The target was a DUF1330 domain-containing protein from Mycobacteriaceae.

Target sequence: MHIVPTPQAAEAMVTAMPPGPFVMLNLYRIREVADYSANPELAPPAPVSGRELFERYAAGMESALAKVGAERVFVADAGGCFIGPPEERWDVIQFVRYPSLEAFIALMSSEQVQADLPHRFAMLEDSRVIPMAERPLA

Starting nanobody binder, numbered sequentially along the chain: DVQLVESGGGVVQPGGSLRLSCVASGYGVRALVFGWYRQAPGKEREKVAHITPLGIADYADSAKGRFTISRDESKNTVYLQMNSLRPEDTAAYYCRASYLMGPPKYWGQGTLVTVSS

In silico complex, binder last:
């Protein structure tokens, strides 16, 4: 289960990643039911599906992305692998383009994102967040 | 893990200045977001400022134009320069650190600032 960066990965990003534009790959495995056991004070009165919570989270994130000049450039529903381990599943895949590393860090440090993190932890069973250098199509 | 030690608090007259320091030690401190928070008696703790690993600062409205947050990577130290101090700035000041997207938050023990004539 990987829903937060390690200190090592975070430090590598800050110290070694080029400052210019990049695309962030997001792979999400979403819980059937949101799990607020780590933050019970934030739990809704009735159980909510992880997918419903994800859609609310994603809708709220649109304005936060715009504030730093970032944009969602691809989103898709997905499932099991055609080639890969038979148990591997990713429910949503999205790409977010950031104008700079500075913009990504500003977003992640913002009050809105920090307030939303417990909900992100409640809805995700697993994730991958991978920075990518976009290559021109030739 | 990460430990934070604040210093630089004290008693100062209105209009005066103080410089608070927060020395960080531990693993991964270079990737931390640092903040200064304050708590006046009978009030809730409130953000004063934060600074990202790349040095980008953000300020509460009450601090803009009077306070400056900065970081010195060679000393693992974060500063809050407080100018034009007023009695309503009287509070315990706390250093806070957090990882990007991480739940662990670290707090110092605080340093007291008193602004009075």
């Amino acid at each position: 289960m990987h829903i937060v960066p390690t200190p090592q990965a975070a430090e590598a990003m800050v110290t070694a990643m080029p400052p210019g534009p990049f695309v962030m790959l997001n792979l999400y495995r979403i819980r059937e039911v949101a799990d607020y056991s780590a933050n019970p004070e934030l739990a809704p009165p009735a159980p909510v599906s992880g997918r419903e919570l994800f859609e609310r989270y994603a809708a709220g994130m649109e304005s936060a992305l715009a504030k730093v000049g970032a944009e969602r450039v691809f989103v898709a529903d997905a499932g099991g692998c055609f080639i890969g381990p038979p148990e591997e599943r990713w429910d949503v895949i999205q790409f977010v383009r950031y104008p700079s590393l500075e913009a990504f860090i500003a977003l992640m440090s913002s009050e809105q994102v920090q307030a939303d993190l417990p909900h992100r932890f409640a809805m995700l069973e697993d994730s991958r967040v991978i920075p990518m250098a976009e290559r021109p199509l030739a | 893990d990460v430990q934070l030690v604040e210093s630089g608090g004290g008693v100062v007259q209105p209009g005066g200045s103080l410089r608070l320091s927060c020395v960080a030690s531990g693993y991964g401190v270079r990737a931390l977001v640092f903040g200064w928070y304050r708590q006046a008696p009978g009030k809730e703790r409130e953000k004063v400022a934060h600074i990202t690993p790349l040095g980008i600062a953000d300020y509460a409205d009450s601090a803009k134009g009077r306070f400056t947050i900065s970081r010195d990577e060679s000393k693992n130290t974060v500063y809050l320069q407080m100018n034009s101090l007023r009695p309503e700035d009287t509070a315990a000041y706390y250093c806070r650190a957090s990882y990007l997207m991480g739940p662990p938050k670290y707090w110092g023990q605080g340093t007291l600032v008193t602004v009075s004539s």

All structures and binding outcomes described here were computed from models of the complex, and none was measured.

## Variant 1: P53Q

P53Q was predicted to make the nanobody bind worse than the starting design, which served as the first baseline. In CDR2, P53 rested against the target's V14. Glutamine kept that contact and also reached the target's I105, but both partners are hydrophobic and offer its amide no side-chain hydrogen bond. That mismatch, or the loss of proline's restraint on the loop, may have outweighed the added contact. The mutation was dropped.

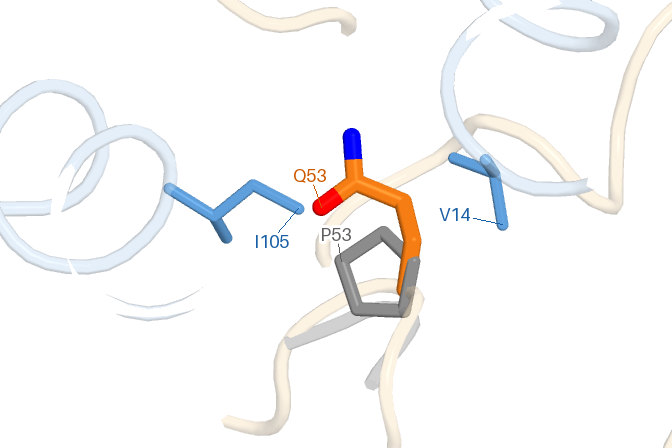
P53Q beside target V14 and I105, with the old side chain in gray, the new one in orange and target residues in blue. The close-ups each come from a single predicted structure, whose polar contacts are dashed; only those that persist from model to model count as bonds in the text.

## Variant 2: G28T+D58E

Given G28T+D58E, the binder was expected to bind the target better. G28 in CDR1 had only grazed the target's E11, and T28 made no lasting contact. Position 58 in CDR2 stayed off the target with either acid.

The interface changed next to position 28. The binder's V29 settled against target P7 and E11, while its R30 exchanged packing against E11 for a backbone hydrogen bond to it. Replacing a flexible glycine may have steadied CDR1, although the two mutations were not tested separately. Both entered the baseline.

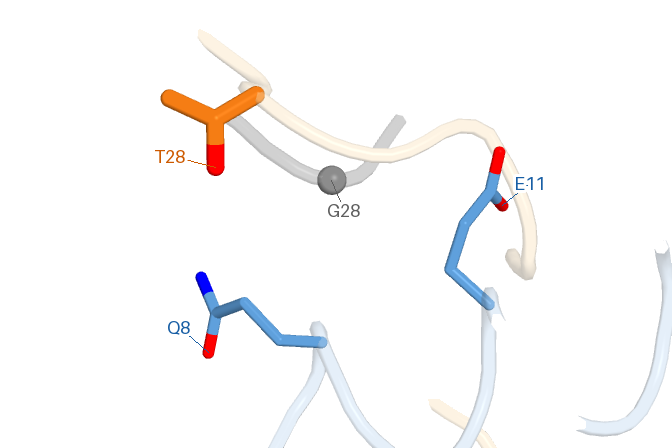
G28T with target Q8 and E11.

## Variant 3: V29S+S98R

Compared with the baseline, the V29S+S98R variant was predicted to bind tighter. In CDR1, V29 had leaned on target P7 and E11. Serine stayed against P7 and added a hydrogen bond to its backbone. In CDR3, S98 had made no stable contact, whereas the much longer arginine hydrogen-bonded to the backbone of target S109 and to Q114, also lying against the latter.

Nearby, the binder's R96 formed a salt bridge with target E111, L100 met target S109, and R30 regained its packing against E11. The binder's A31 lost contact with target V14 and a backbone hydrogen bond to E11. Both new side chains supplied hydrogen bonds, so either or both could have driven the gain. The pair was carried forward.

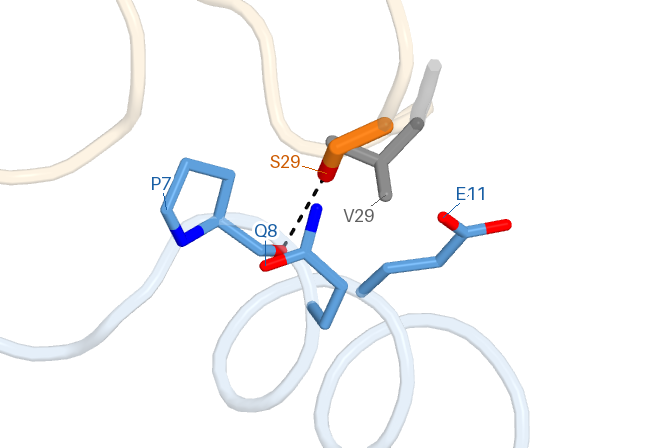
V29S with target P7, Q8 and E11.

## Variant 4: S29N+P103F

When S29N+P103F was introduced, the modelled complex was about as tight as before. Asparagine preserved the hydrogen bond to the target's P7 backbone, though its packing shifted from P7 to E11, which the binder's A31 stopped touching. In CDR3, phenylalanine lay against target L117, which proline had only brushed. Both substitutions may have been tolerated, or their effects may have cancelled. The baseline was unchanged.

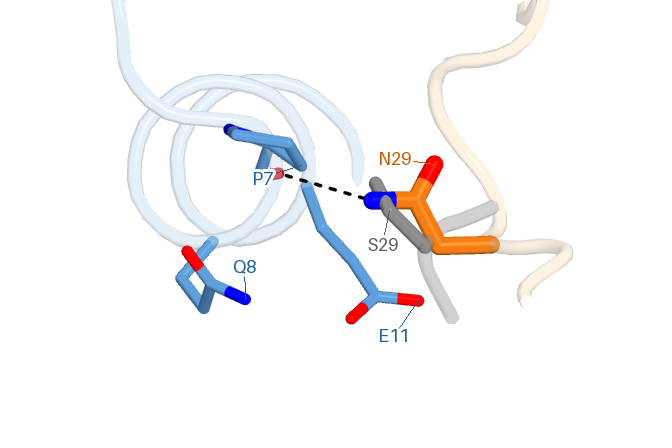
S29N with target P7, Q8 and E11.

## Variant 5: G102Q

G102Q was predicted to improve binding. The CDR3 glycine had made only glancing contact with target Q114 and L117. Glutamine hydrogen-bonded to the backbone of P5, in a loop near the target's N-terminus, and used its own backbone to bond to Q114 in a target helix. The binder's P103 also settled against L117, although its L100 lost contact with target I105.

This mutation came alone, so the gain was its own, probably because one residue now linked two parts of the target that are distant in sequence. It joined the baseline.

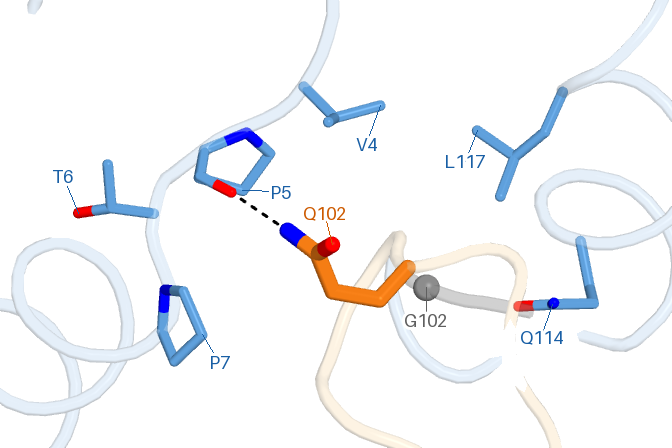
G102Q with target V4, P5, T6, P7, Q114 and L117.

## Variant 6: T52I

With T52I, the binder was expected to bind worse. T52 in CDR2 touched target S109, and isoleucine extended that contact to I105 and A106. Over in CDR1, however, S29 lost both its hydrogen bond and its packing with target P7, and R30 left target E11. The larger side chain may have shifted the binder enough to trade a local gain for a distant loss. Threonine was retained.

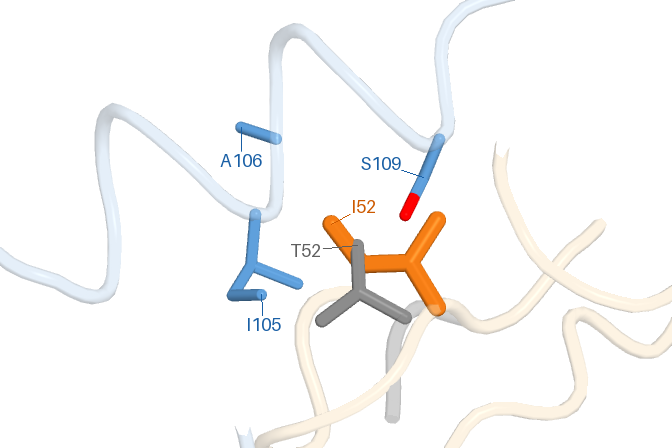
T52I with target I105, A106 and S109.

## Variant 7: S29T+P53V

Set against the baseline, S29T+P53V was predicted to bind much more weakly. T29 still touched target P7 but made no hydrogen bond to its backbone, perhaps because the added methyl group changed how the hydroxyl could point. V53 kept proline's contact with target V14 but lost the one with I105, and the binder's R30 came away from target E11. With both CDR1 and CDR2 affected, the cost could not be assigned to one mutation. Neither was kept.

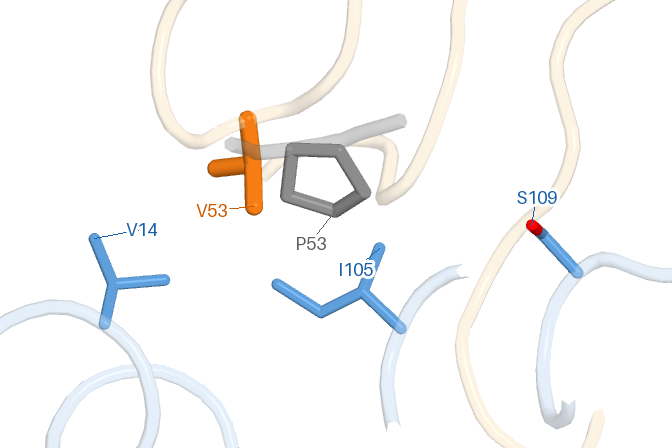
P53V with target V14, I105 and S109.

## Variant 8: A31Y+I56S

When A31Y+I56S was introduced, the computed complex was weaker. The small A31 in CDR1 had fitted against target A10 and E11. Tyrosine touched E11 and V14 instead, while the binder's P53 and L54 both lost V14, suggesting that the ring displaced them. In CDR2, S56 replaced isoleucine's packing against target E102 with a hydrogen bond.

The binder's S29 also gained a hydrogen bond to target E11 and its L100 reached target I105, while R30 lost E11. The new polar contacts apparently did not repay the lost packing, and the pair was discarded.

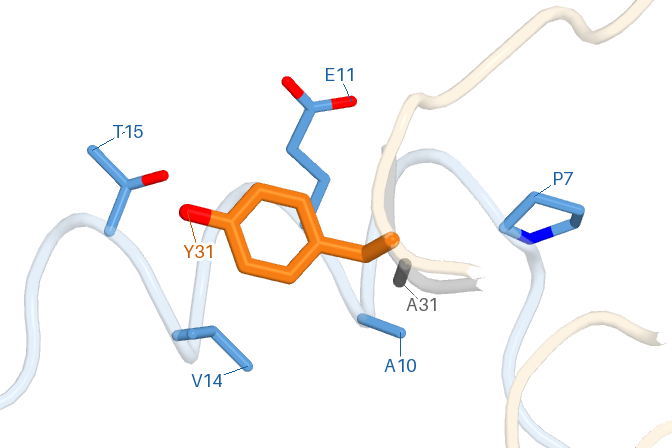
A31Y with target P7, A10, E11, V14 and T15.

## Variant 9: Y99F

Y99F was predicted to weaken binding. This CDR3 mutation removed only a hydroxyl, and either ring lay against target P7. Yet the binder's S29 lost its hydrogen bond and packing with P7, and its L54 lost target V14. New contacts from binder L100 to target I105 and from binder K105 to target Q114 evidently fell short of compensating.

The hydroxyl had no hydrogen bond to the target, so the contacts did not directly explain its value. It may have helped organize the binder's own loops. Tyrosine stayed.

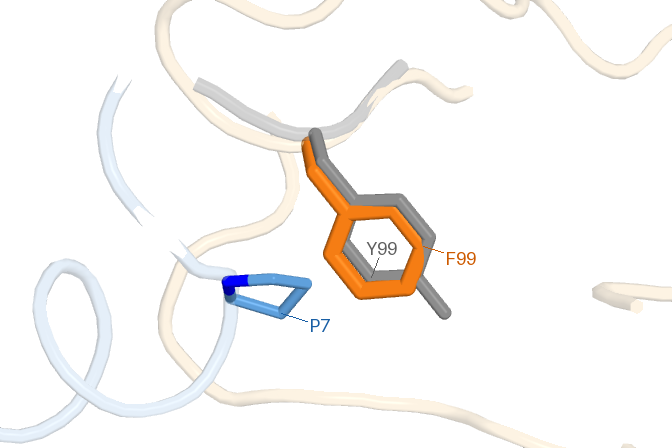
Y99F with target P7.

## Variant 10: T28E

Given T28E, the binder was expected to bind about as well as the baseline. T28 in CDR1 only skimmed target Q8 and E11. Glutamate touched target P7 without forming a salt bridge, and the binder's M101 lost contact with target M108. Position 28 seemed to lie at the rim, where a different size and charge could be accommodated. T28 was retained.

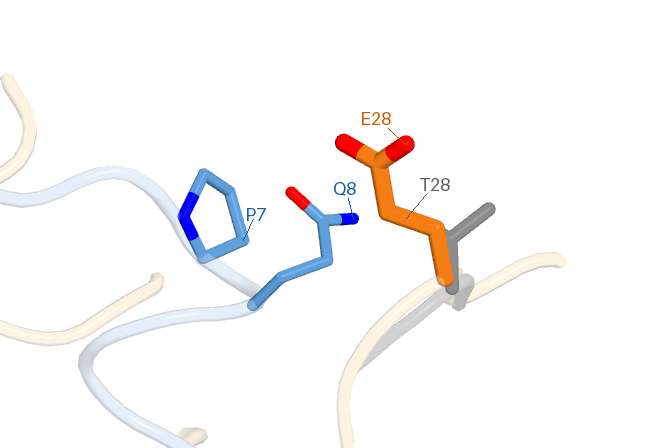
T28E with target P7 and Q8.

## Variant 11: P103L

The P103L variant and the baseline were predicted to bind about equally. P103 in CDR3 already rested on target L117 and F121, and leucine kept both while adding P118. Either nonpolar side chain appeared to suit this hydrophobic patch, and the extra reach brought no clear benefit. The mutation was not adopted.

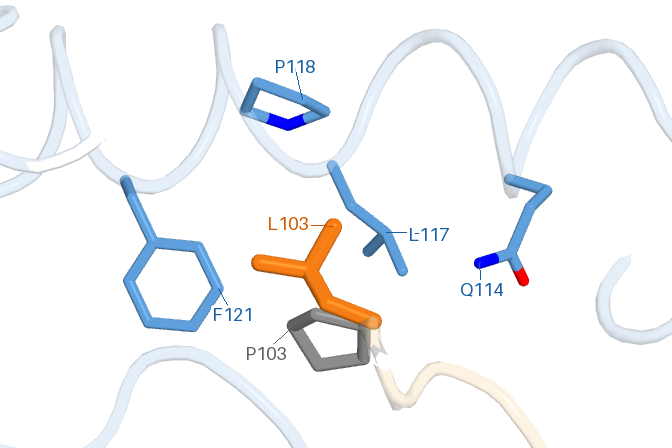
P103L with target Q114, L117, P118 and F121.

## Variant 12: S29F+P103L

When S29F+P103L was introduced, the modelled complex was far weaker. L103 made the same contacts as it had alone, when it was neutral, which pointed to S29F as the cause. Phenylalanine lacks serine's hydroxyl and was probably too large for the site beside target P7, since it held no stable contact at all.

The binder's A31 moved against P7, its M101 reached target V4, and its framework K47 formed a salt bridge with target E111, apparently without making up the loss. The baseline stood.

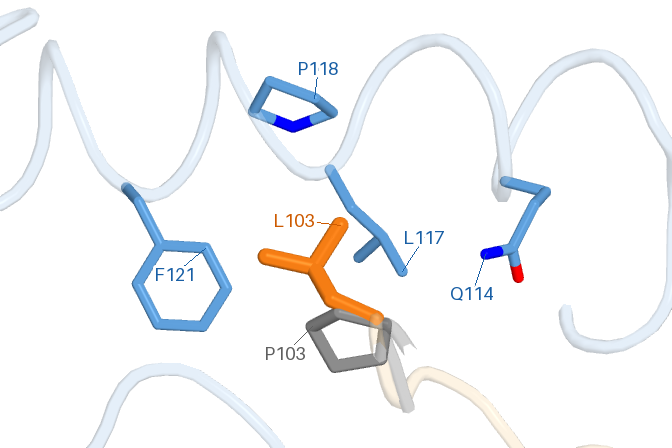
P103L with target Q114, L117, P118 and F121.

## Variant 13: A31Y+Y99V

A31Y+Y99V was predicted to make binding much worse. Y31 kept alanine's contacts with target A10 and E11 and added P7. Meanwhile, V99 lost the tyrosine's contact with P7 and merely grazed A10. The binder's S29 let go of P7 entirely and R30 left E11, although its L100 and Q102 gained contacts with target I105 and V4, respectively.

Bulk at position 31 seemed a poor substitute for the arrangement of S29 and Y99 around P7, but neither mutation was tested alone. Both were dropped.

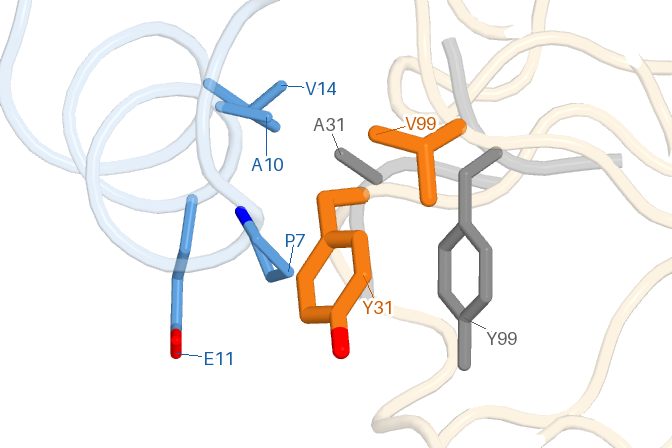
A31Y and Y99V with target P7, A10, E11 and V14.

## Variant 14: R98P+L100M

With R98P+L100M, the binder was expected to bind far worse. The complex could not be modelled reliably, so the new contacts were unknown. In the baseline, R98 hydrogen-bonded to target S109 and Q114, and L100 nestled against target A10, M108 and S109. Proline cannot donate those bonds and may have distorted CDR3, while methionine is more flexible than leucine and differently shaped. Their separate effects remained unresolved, and neither was kept.

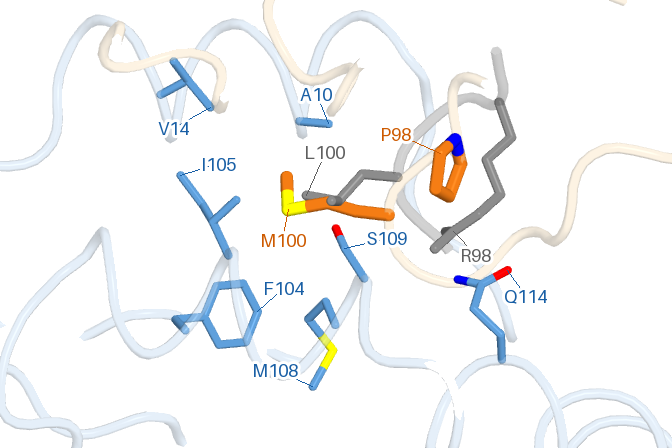
R98P and L100M with target A10, V14, F104, I105, M108, S109 and Q114.

## Variant 15: S29T+R98S

Relative to the baseline, S29T+R98S was predicted to bind far more weakly. Neither new residue held a lasting contact, so the hydrogen bonds from these positions to target P7, S109 and Q114 all disappeared. The binder's framework Y37 also lost its hydrogen bond to target E111, T52 lost S109, and L54 lost V14.

A salt bridge from binder K47 to E111 and contacts from binder T52 and L100 to target I105 appeared instead. The large decline suggested that polar anchoring at positions 29 and 98 mattered, without showing which mattered more. The pair was not adopted.

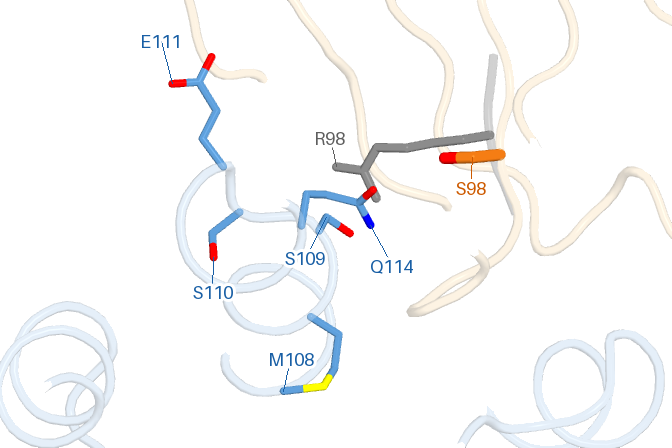
R98S with target M108, S109, S110, E111 and Q114.

## The design and its interface

The best design overall carried G28T+V29S+D58E+S98R+G102Q. It was predicted to bind far better than the starting nanobody, and its interface was modelled with confidence.

Final sequence: DVQLVESGGGVVQPGGSLRLSCVASGYTSRALVFGWYRQAPGKEREKVAHITPLGIAEYADSAKGRFTISRDESKNTVYLQMNSLRPEDTAAYYCRARYLMQPPKYWGQGTLVTVSS

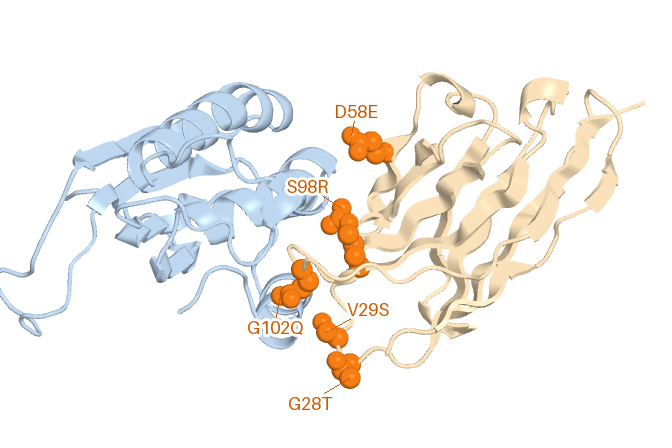
The whole final complex, with the target in pale blue, the binder in pale orange and side chains that differ from the start as orange spheres.

The predictions favored a binder that hydrogen-bonded to the target's backbone at several sites. These called for a small polar residue at binder position 29 facing target P7, a long donor such as arginine at 98 reaching target S109 and Q114, and glutamine at 102 linking target P5 to Q114. Serine served at 29, and asparagine appeared tolerable. The binder's Y37 and R96 complemented the acidic target E111, though neither was varied.

Around those bonds, the favored design packed closely. Binder Y99 covered target P7, and the small A31 fitted against target A10 and E11. In CDR2, T52, P53, L54 and I56 together met target V14 and the helix from L101 to S109. In CDR3, L100 and M101 lay against target M108, while proline or leucine at 103 suited target L117 and F121. Position 28 accepted either threonine or glutamate.

The predictions argued against phenylalanine at binder positions 29 and 99, isoleucine at 52 and glutamine at 53. Threonine at 29, tyrosine at 31 and the replacement of R98 were also disfavored, though only in paired mutations. Extra contact alone was a poor guide, and most variants predicted to bind worse had lost the hydrogen bond from binder position 29 to the target's P7 backbone.